# Fitting a helical minibinder to the strands of a RodZ-like domain

A protein face built from strands poses a mixed chemical problem. At this site, a tryptophan and several aliphatic side chains lay among polar groups and lysines, so a binder had to cover greasy surface while supplying partners for hydrogen bonds and charges. The target was the cytoskeleton protein RodZ-like C-terminal domain-containing protein from Alphaproteobacteria, possibly represented here by a single domain. All structures and outcomes below were predicted by computation, and none was measured.

Target sequence: MGSANANFDQEINKDINKKIILKLLDDAWIQIKGPNQDIIISKLMKKNEEFILNTYEYYFITTGNAGNVKILIENKNYGKLGKKGEVLNSFKLSEDFNNL

Starting minibinder, 78 residues: MSKEAEIKQKIEWFEESLEVLKENLGNKEFAKALVENLFDQMIEIYDIAEEGGIDSSKLDEYFAKRFEYLVEVAQKLQ

The two are predicted to dock like this:
Amino acid sequence: MGSANANFDQEINKDINKKIILKLLDDAWIQIKGPNQDIIISKLMKKNEEFILNTYEYYFITTGNAGNVKILIENKNYGKLGKKGEVLNSFKLSEDFNNL
Amino acid sequence: MSKEAEIKQKIEWFEESLEVLKENLGNKEFAKALVENLFDQMIEIYDIAEEGGIDSSKLDEYFAKRFEYLVEVAQKLQ
């Protein structure tokens, strides 16, 4: 708990307010794991269903149809997670979504 | 949420994921990922039970045939 960490803590708090929203364009089975490999969700998500992730952490996404999942960061549409029918296995989502 | 309630929810996810696997055996890449996930879900459920001091005998009974099935599917997907 040093004084140098005060600015670091403020920067972390800014990033905590950023949200990643996964929105289903059609049904898809979705698994999301956190940094510790804990399973956050593992279910068949339905069309129009949304799931909210915080951008200051990274996650691993597994799905049978990446083209059915849309990504929004701070309400900006970054497009589909992948192609229709594309399988992702432990695809890393992190605060560095510049390639999304 | 109690550890018992958490296990109950995780078992519901396991059941749904298992049905998705059964419906997608023809998609080898996806089926492999699902099998890996189902083993991970089973391990997590046992970890939750251990953490909560919950006897695992009912979990052993529930998972016995399901584990055998997952092993069989994993072998066929190789």

In the starting model, binder helices 1 and 2 surrounded target Trp29 with Ser17, Val20, Phe30, Leu34 and Asn37. Helix 1 also ran along the target from Ile39 to Leu44, while helix 2 reached target Lys33, Val87 and Asn89. A script chose the binder mutations. Each mutant was built on and compared with the current lead, the best design so far, which at first was the starting design.

## The two helices across the target's strands

The mutant carrying V20G, Q41H and E44P came out far behind in the prediction. Binder Val20 had rested on target Trp29, Gln41 had hydrogen-bonded to target Ser42, and Glu44 had lain against target Ile39. The binder moved, and none of the replacements held a contact. Glycine and proline both tend to destabilize helices, which may have contributed.

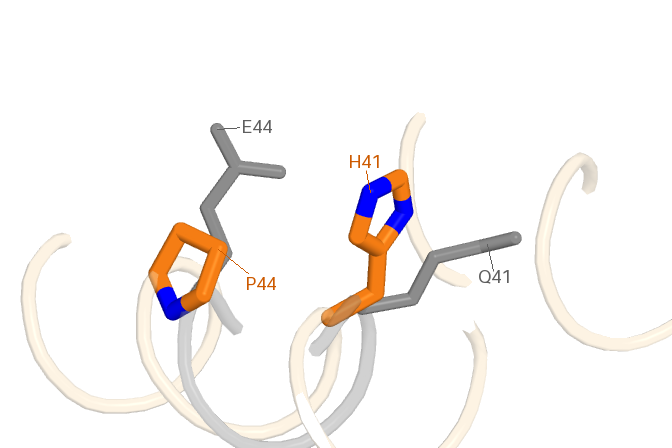
Q41H and E44P, with the old binder laid onto the new pose; old side chains are gray, new ones orange, and target residues blue when close enough to draw, as none is here. The close-ups each come from a single predicted structure, whose polar contacts are dashed; some don't hold up in repeat predictions, and the text doesn't count them.

K10R, V20F and D40A together also fell far behind. Binder Lys10 had hydrogen-bonded to the backbone of target Ile39, Val20 had touched target Trp29, and Asp40 had formed a salt bridge with target Lys33. Alanine could not supply that charge, but the mutant had no reliable placement from which to read new contacts.

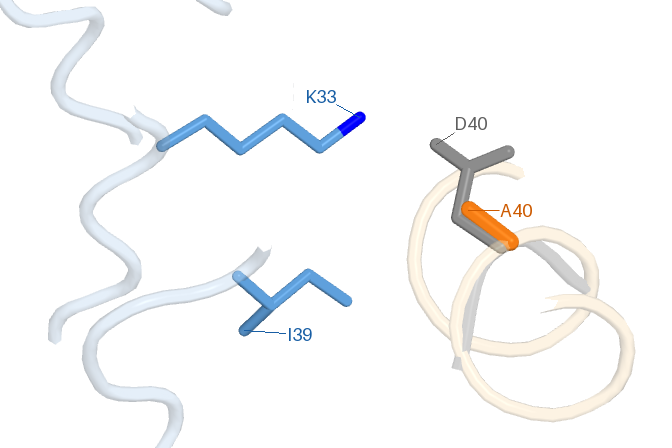
D40A with target Lys33 and Ile39, the mutant laid onto the earlier pose.

Q41E alone, in helix 2, put the design far behind the current lead. The hydrogen bond to target Ser42 disappeared, and Glu41 found no lasting partner in an altered pose. Glutamate has nearly the shape of glutamine, so the added charge or the missing hydrogen-bond donor was the likely cause.

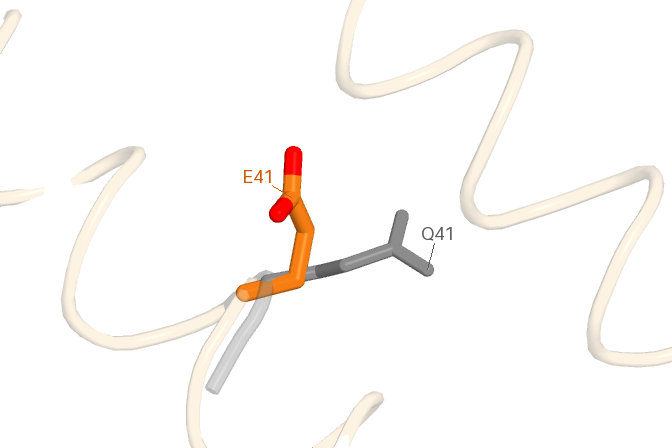
Q41E, with the old binder laid onto the new pose.

With S17G, L34A and E44R, the mutant ended far behind. Binder Ser17 had hydrogen-bonded to target Trp29, Leu34 had pressed against the same residue from the other helix, and Glu44 had met target Ile39. All three positions disengaged as the binder shifted. Trimming two neighbors of the tryptophan plausibly left it poorly enclosed.

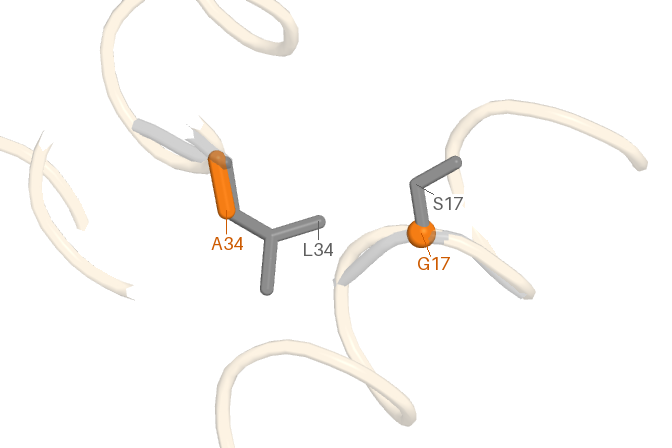
S17G and L34A, with the old binder superimposed on the new pose.

W13I, F30L and Q41L came out far behind as a set. Binder Trp13 had covered target Ile40, Ile41 and Ser42, while Phe30 had spanned target Trp29, Thr63, Gly64 and Val87. Both aromatic side chains were lost, along with the Gln41 amide that had bonded to target Ser42, and the model could not place the binder with confidence.

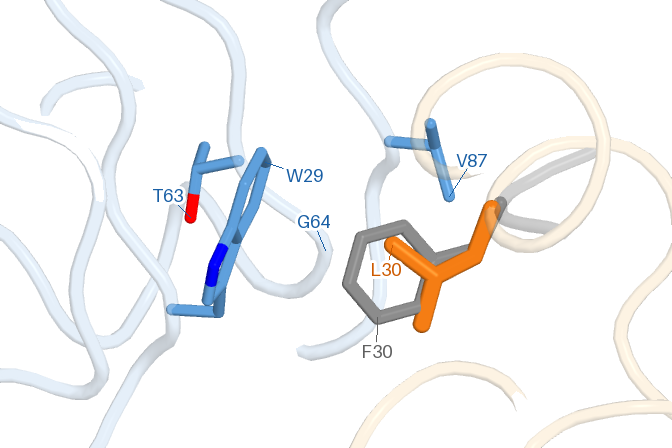
F30L with target Trp29, Thr63, Gly64 and Val87, the mutant laid onto the earlier pose.

## The rim of the interface and the helix beyond it

Combining V20F, N27D and E29N left the mutant far behind in the prediction. Binder Val20 had sat against target Trp29, while Glu29 had leaned on target Val87 and the loop residue Asn27 had only grazed it. The pose changed, and no replacement kept a contact. Phenylalanine may have crowded the tryptophan, though its effect was not isolated.

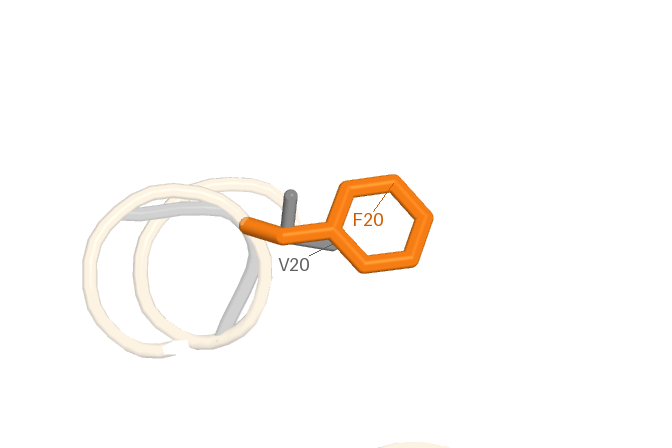
V20F, with the old binder overlaid on the new pose.

The E16L, E36N and E44K mutant came out behind. Binder Glu16 had touched target Lys43 and Leu44 and bonded to the latter's backbone, Glu36 had bonded to target Asn89, and Glu44 had contacted target Ile39. These interactions vanished in a new pose. Removing three acids and adding a base probably suited this lysine-bearing surface poorly.

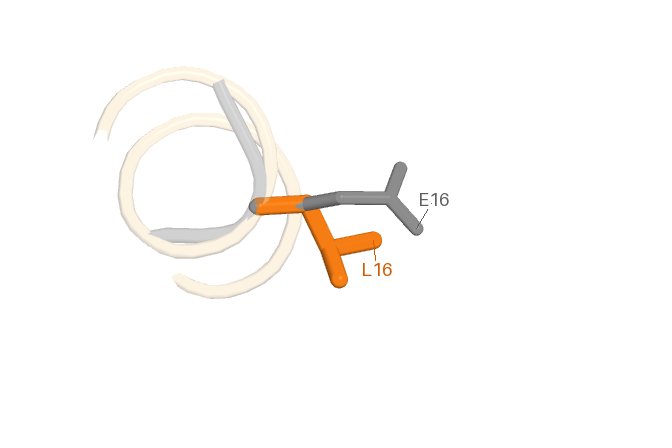
E16L, with the old binder laid onto the new pose.

S56T, in binder helix 3, landed far behind the current lead. Neither serine nor threonine made a persistent contact with the target, yet the pose changed. The contacts did not explain this result.

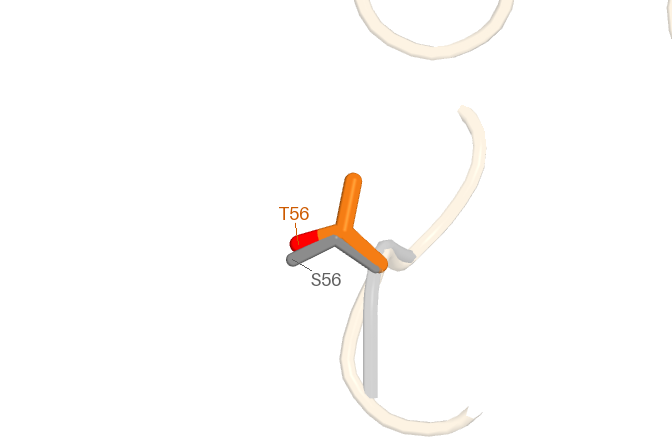
S56T, with the old binder superimposed on the new pose.

## The large hydrophobic side chains and their neighbors

On its own, W13D came out far behind in the prediction. The broad ring of binder Trp13 had lain over target Ile40, Ile41 and Ser42, and with aspartate no dependable pose emerged. With the rest of the starting sequence unchanged, the binder appeared to rely on that cover.

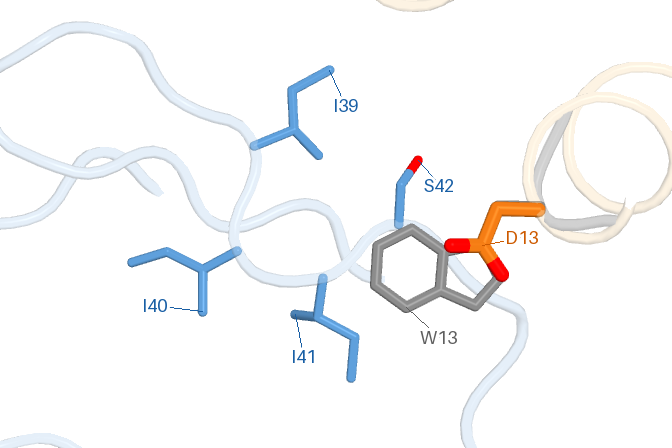
W13D with target Ile39, Ile40, Ile41 and Ser42, the mutant laid onto the earlier pose.

L34M, D40S and E44R, all in helix 2, placed the mutant behind. The original residues had met target Trp29, Lys33 and Ile39, respectively, whereas their replacements held nothing in the repositioned binder. Losing the salt bridge while adding a positive charge one turn away was a plausible cost, but it could not be separated from the methionine's effect.

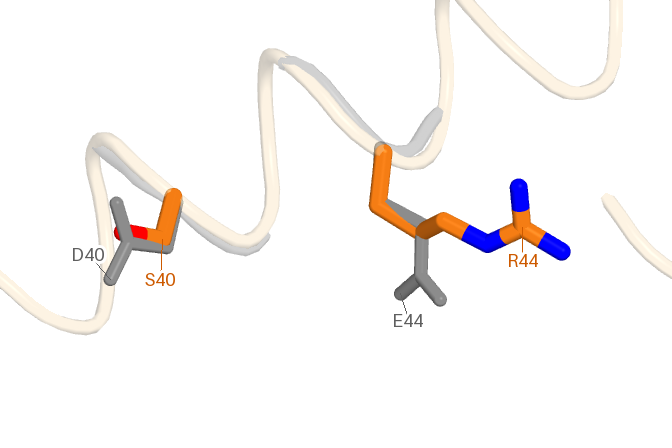
D40S and E44R, with the old binder overlaid on the new pose.

A mutant with F30V, A33Q and E44R likewise fell behind. Binder Phe30 had bridged target Trp29 and the patch around Gly64, Ala33 had sat against target Asn89, and Glu44 against target Ile39. None of the new side chains engaged in the resulting pose. Valine may have been too short for its space, or glutamine too long.

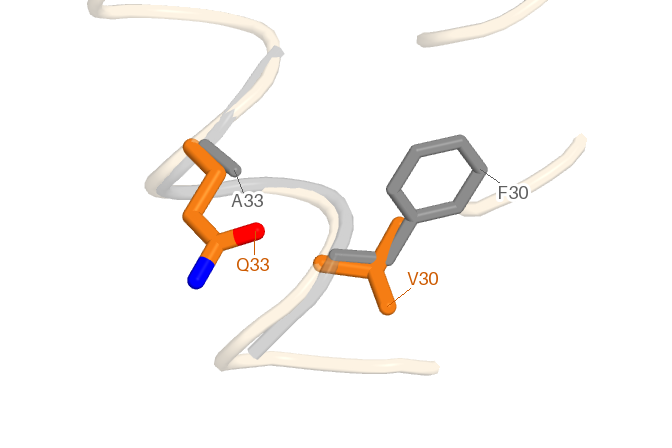
F30V and A33Q, with the old binder laid onto the new pose.

F30L by itself came out behind the current lead. The binder settled differently, and Leu30 kept none of the phenylalanine's contacts with target Trp29, Thr63, Gly64 and Val87. Since leucine is also hydrophobic, this single mutation suggested that the reach and flat face of the ring mattered.

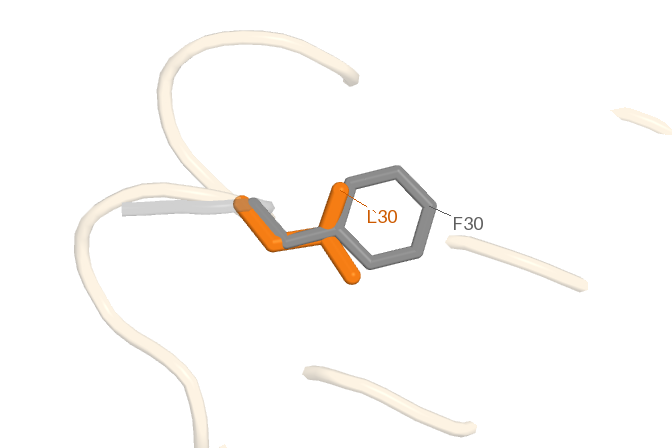
F30L, with the old binder superimposed on the new pose.

W13Y, S17A and F30L together finished far behind. In a changed pose, binder position 13 no longer covered target Ile40 through Ser42, and positions 17 and 30 had left target Trp29. The deficit exceeded that of F30L alone, suggesting a further cost from the smaller ring at 13, the missing hydroxyl at 17, or both.

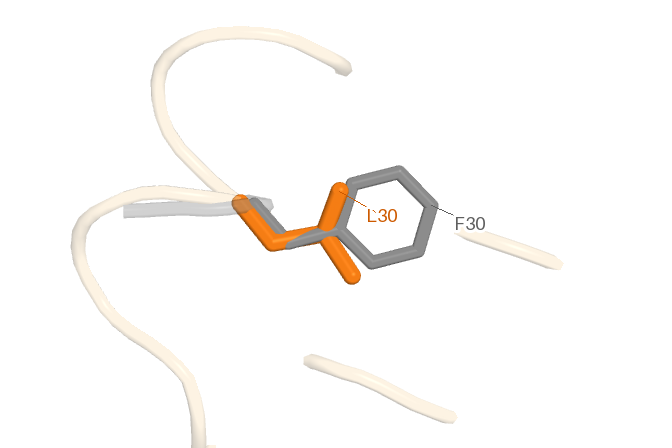
F30L within the triple mutant, with the old binder overlaid on the new pose.

W13D, E19K and N37A together came out ahead in the prediction, and this mutant became the current lead. Binder Asp13 touched target Lys43 instead of covering Ile40 through Ser42, and position 19 had no regular partner before or after. Binder Asn37 had contacted target Trp29 and Gln31 and bonded to Ser42, whereas Ala37 simply rested on Trp29.

Elsewhere, binder Gln41 gained a hydrogen bond to the backbone of target Ser42, and Ala33 lost touch with target Asn89. Binder Glu16 exchanged its contact with target Lys43 and its bond to the Leu44 backbone for a salt bridge with target Lys46. Because W13D alone had fallen far behind, one or both of its companions evidently changed its effect. A small, helix-favoring alanine beside the target's tryptophan was a reasonable explanation, but no mutant isolated N37A.

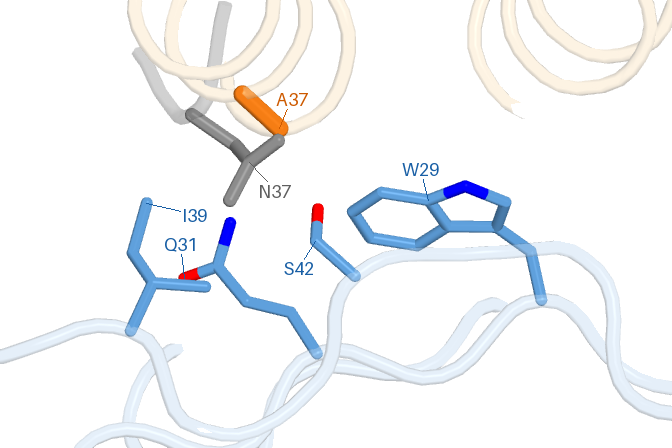
N37A with target Trp29, Gln31, Ile39 and Ser42.

## Around target Trp29 and Lys33

A37S, made on the lead now carrying W13D, E19K and N37A, came out far behind. Binder Ala37 had lain against target Trp29, but serine made no stable contact and the pose shifted. The only addition was a hydroxyl, so polarity beside the ring or serine's weaker preference for helices may have been responsible.

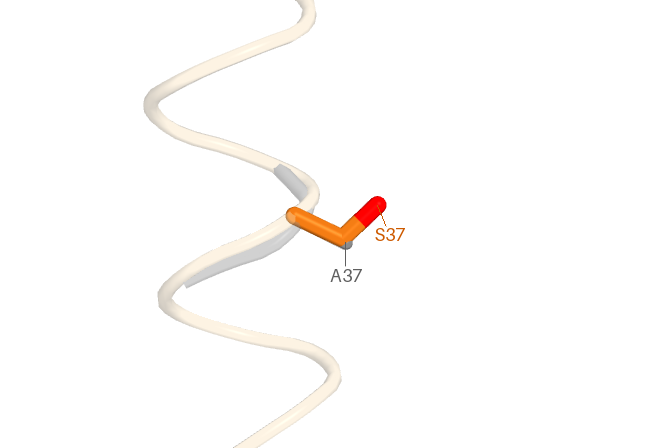
A37S, with the old binder laid onto the new pose.

F30A, L34R and A37G dropped the design far behind the current lead. All three original binder residues had helped enclose target Trp29, and none of their successors held the target in the new arrangement. Shrinking two side chains and charging the third probably dismantled the nonpolar face of helix 2.

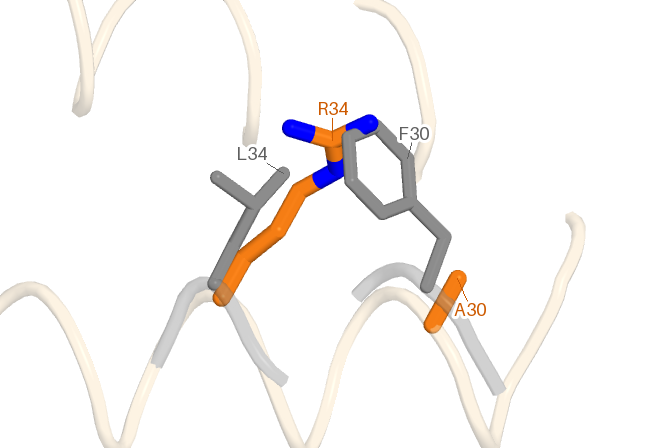
F30A and L34R, with the old binder superimposed on the new pose.

With D40H alone, the mutant was far behind in the prediction. In the current lead, binder Asp40 had paired with target Lys33 and touched Ile39. Histidine did neither, and the binder moved. A bulkier, mostly neutral ring was presumably a poor substitute for a carboxylate facing lysine.

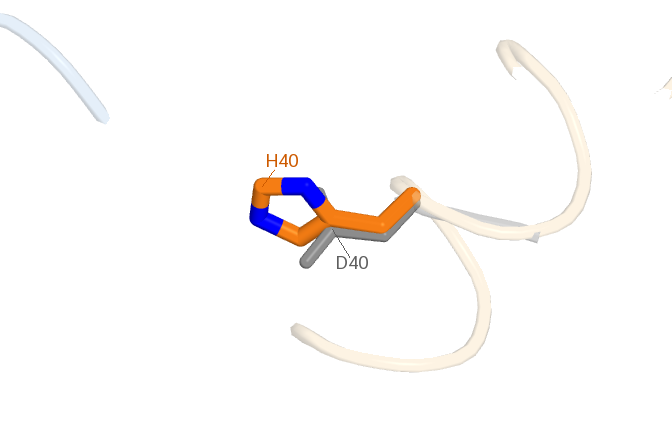
D40H, with the old binder overlaid on the new pose.

The combination of S17Y, V20F and A37I came out far behind. Binder Ser17, Val20 and Ala37 had all bordered target Trp29, with the serine hydrogen-bonding to it and the valine also reaching target Leu44. The larger replacements lost these contacts in a different pose, which suggested that there was little spare room around the ring.

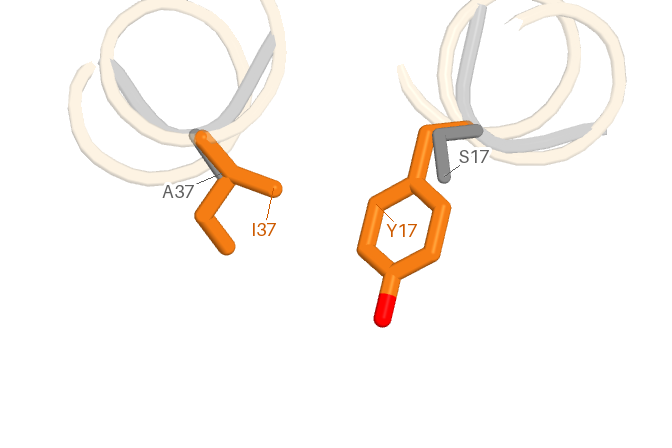
S17Y and A37I, with the old binder laid onto the new pose.

## The edge near target Ile39

K10R alone, in helix 1, came out ahead in the prediction and was carried forward. Binder Lys10 had no longer held a consistent contact in the current lead, and Arg10 only brushed target Ile39. Elsewhere, binder Glu16 regained its bond to the backbone of target Leu44, while Ala33 touched target Asn89 and Glu36 hydrogen-bonded to it. Binder Asp13 left target Lys43, Glu16 lost its salt bridge to target Lys46, and Gln41 lost its bond to the backbone of target Ser42.

The arginine's own contact seemed too light to explain the gain, which may have reflected a small resettling of the interface. Its earlier appearance with V20F and D40A, on a different background, had been a poor guide to its effect here.

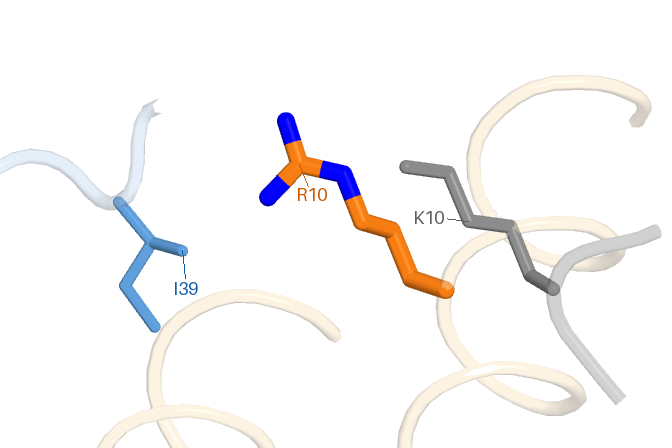
K10R with target Ile39.

## The whole interface

The best design overall carried K10R, W13D, E19K and N37A. It came out far ahead of the starting design, with a confidently predicted interface.

Final sequence: MSKEAEIKQRIEDFEESLKVLKENLGNKEFAKALVEALFDQMIEIYDIAEEGGIDSSKLDEYFAKRFEYLVEVAQKLQ

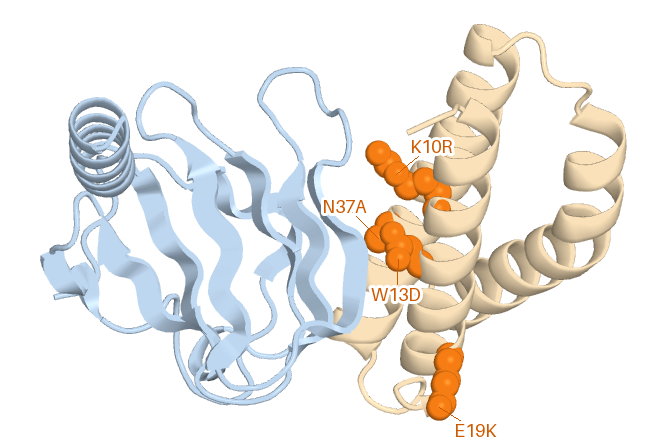
The final complex, with the target pale blue, the binder pale orange and side chains that differ from the start as orange spheres.

The predictions favored a close-fitting enclosure for target Trp29: a small hydrogen-bonding serine at binder position 17, aliphatic side chains at 20 and 34, alanine at 37, and phenylalanine at 30 reaching on to target Thr63, Gly64 and Val87. Single mutations supported the choices at 30 and 37, while the others rested on contacts and combined mutants.

Around that center, they favored an acid at binder position 40 for target Lys33, and a neutral amide at 41, which in the final model bonded to target Gln31 and Ser42. Binder glutamates 16, 36 and 44 supplied hydrogen bonds to the target's Leu44 backbone, Asn89 and Ile39 backbone, respectively, while binder Glu29 and Ala33 rested on target Val87 and Asn89. The predictions disfavored hollowing out, crowding or adding polarity to the tryptophan's enclosure, removing the acid at 40, and placing an acid at 41. They tolerated the loss of binder Trp13 only when E19K and N37A came with it.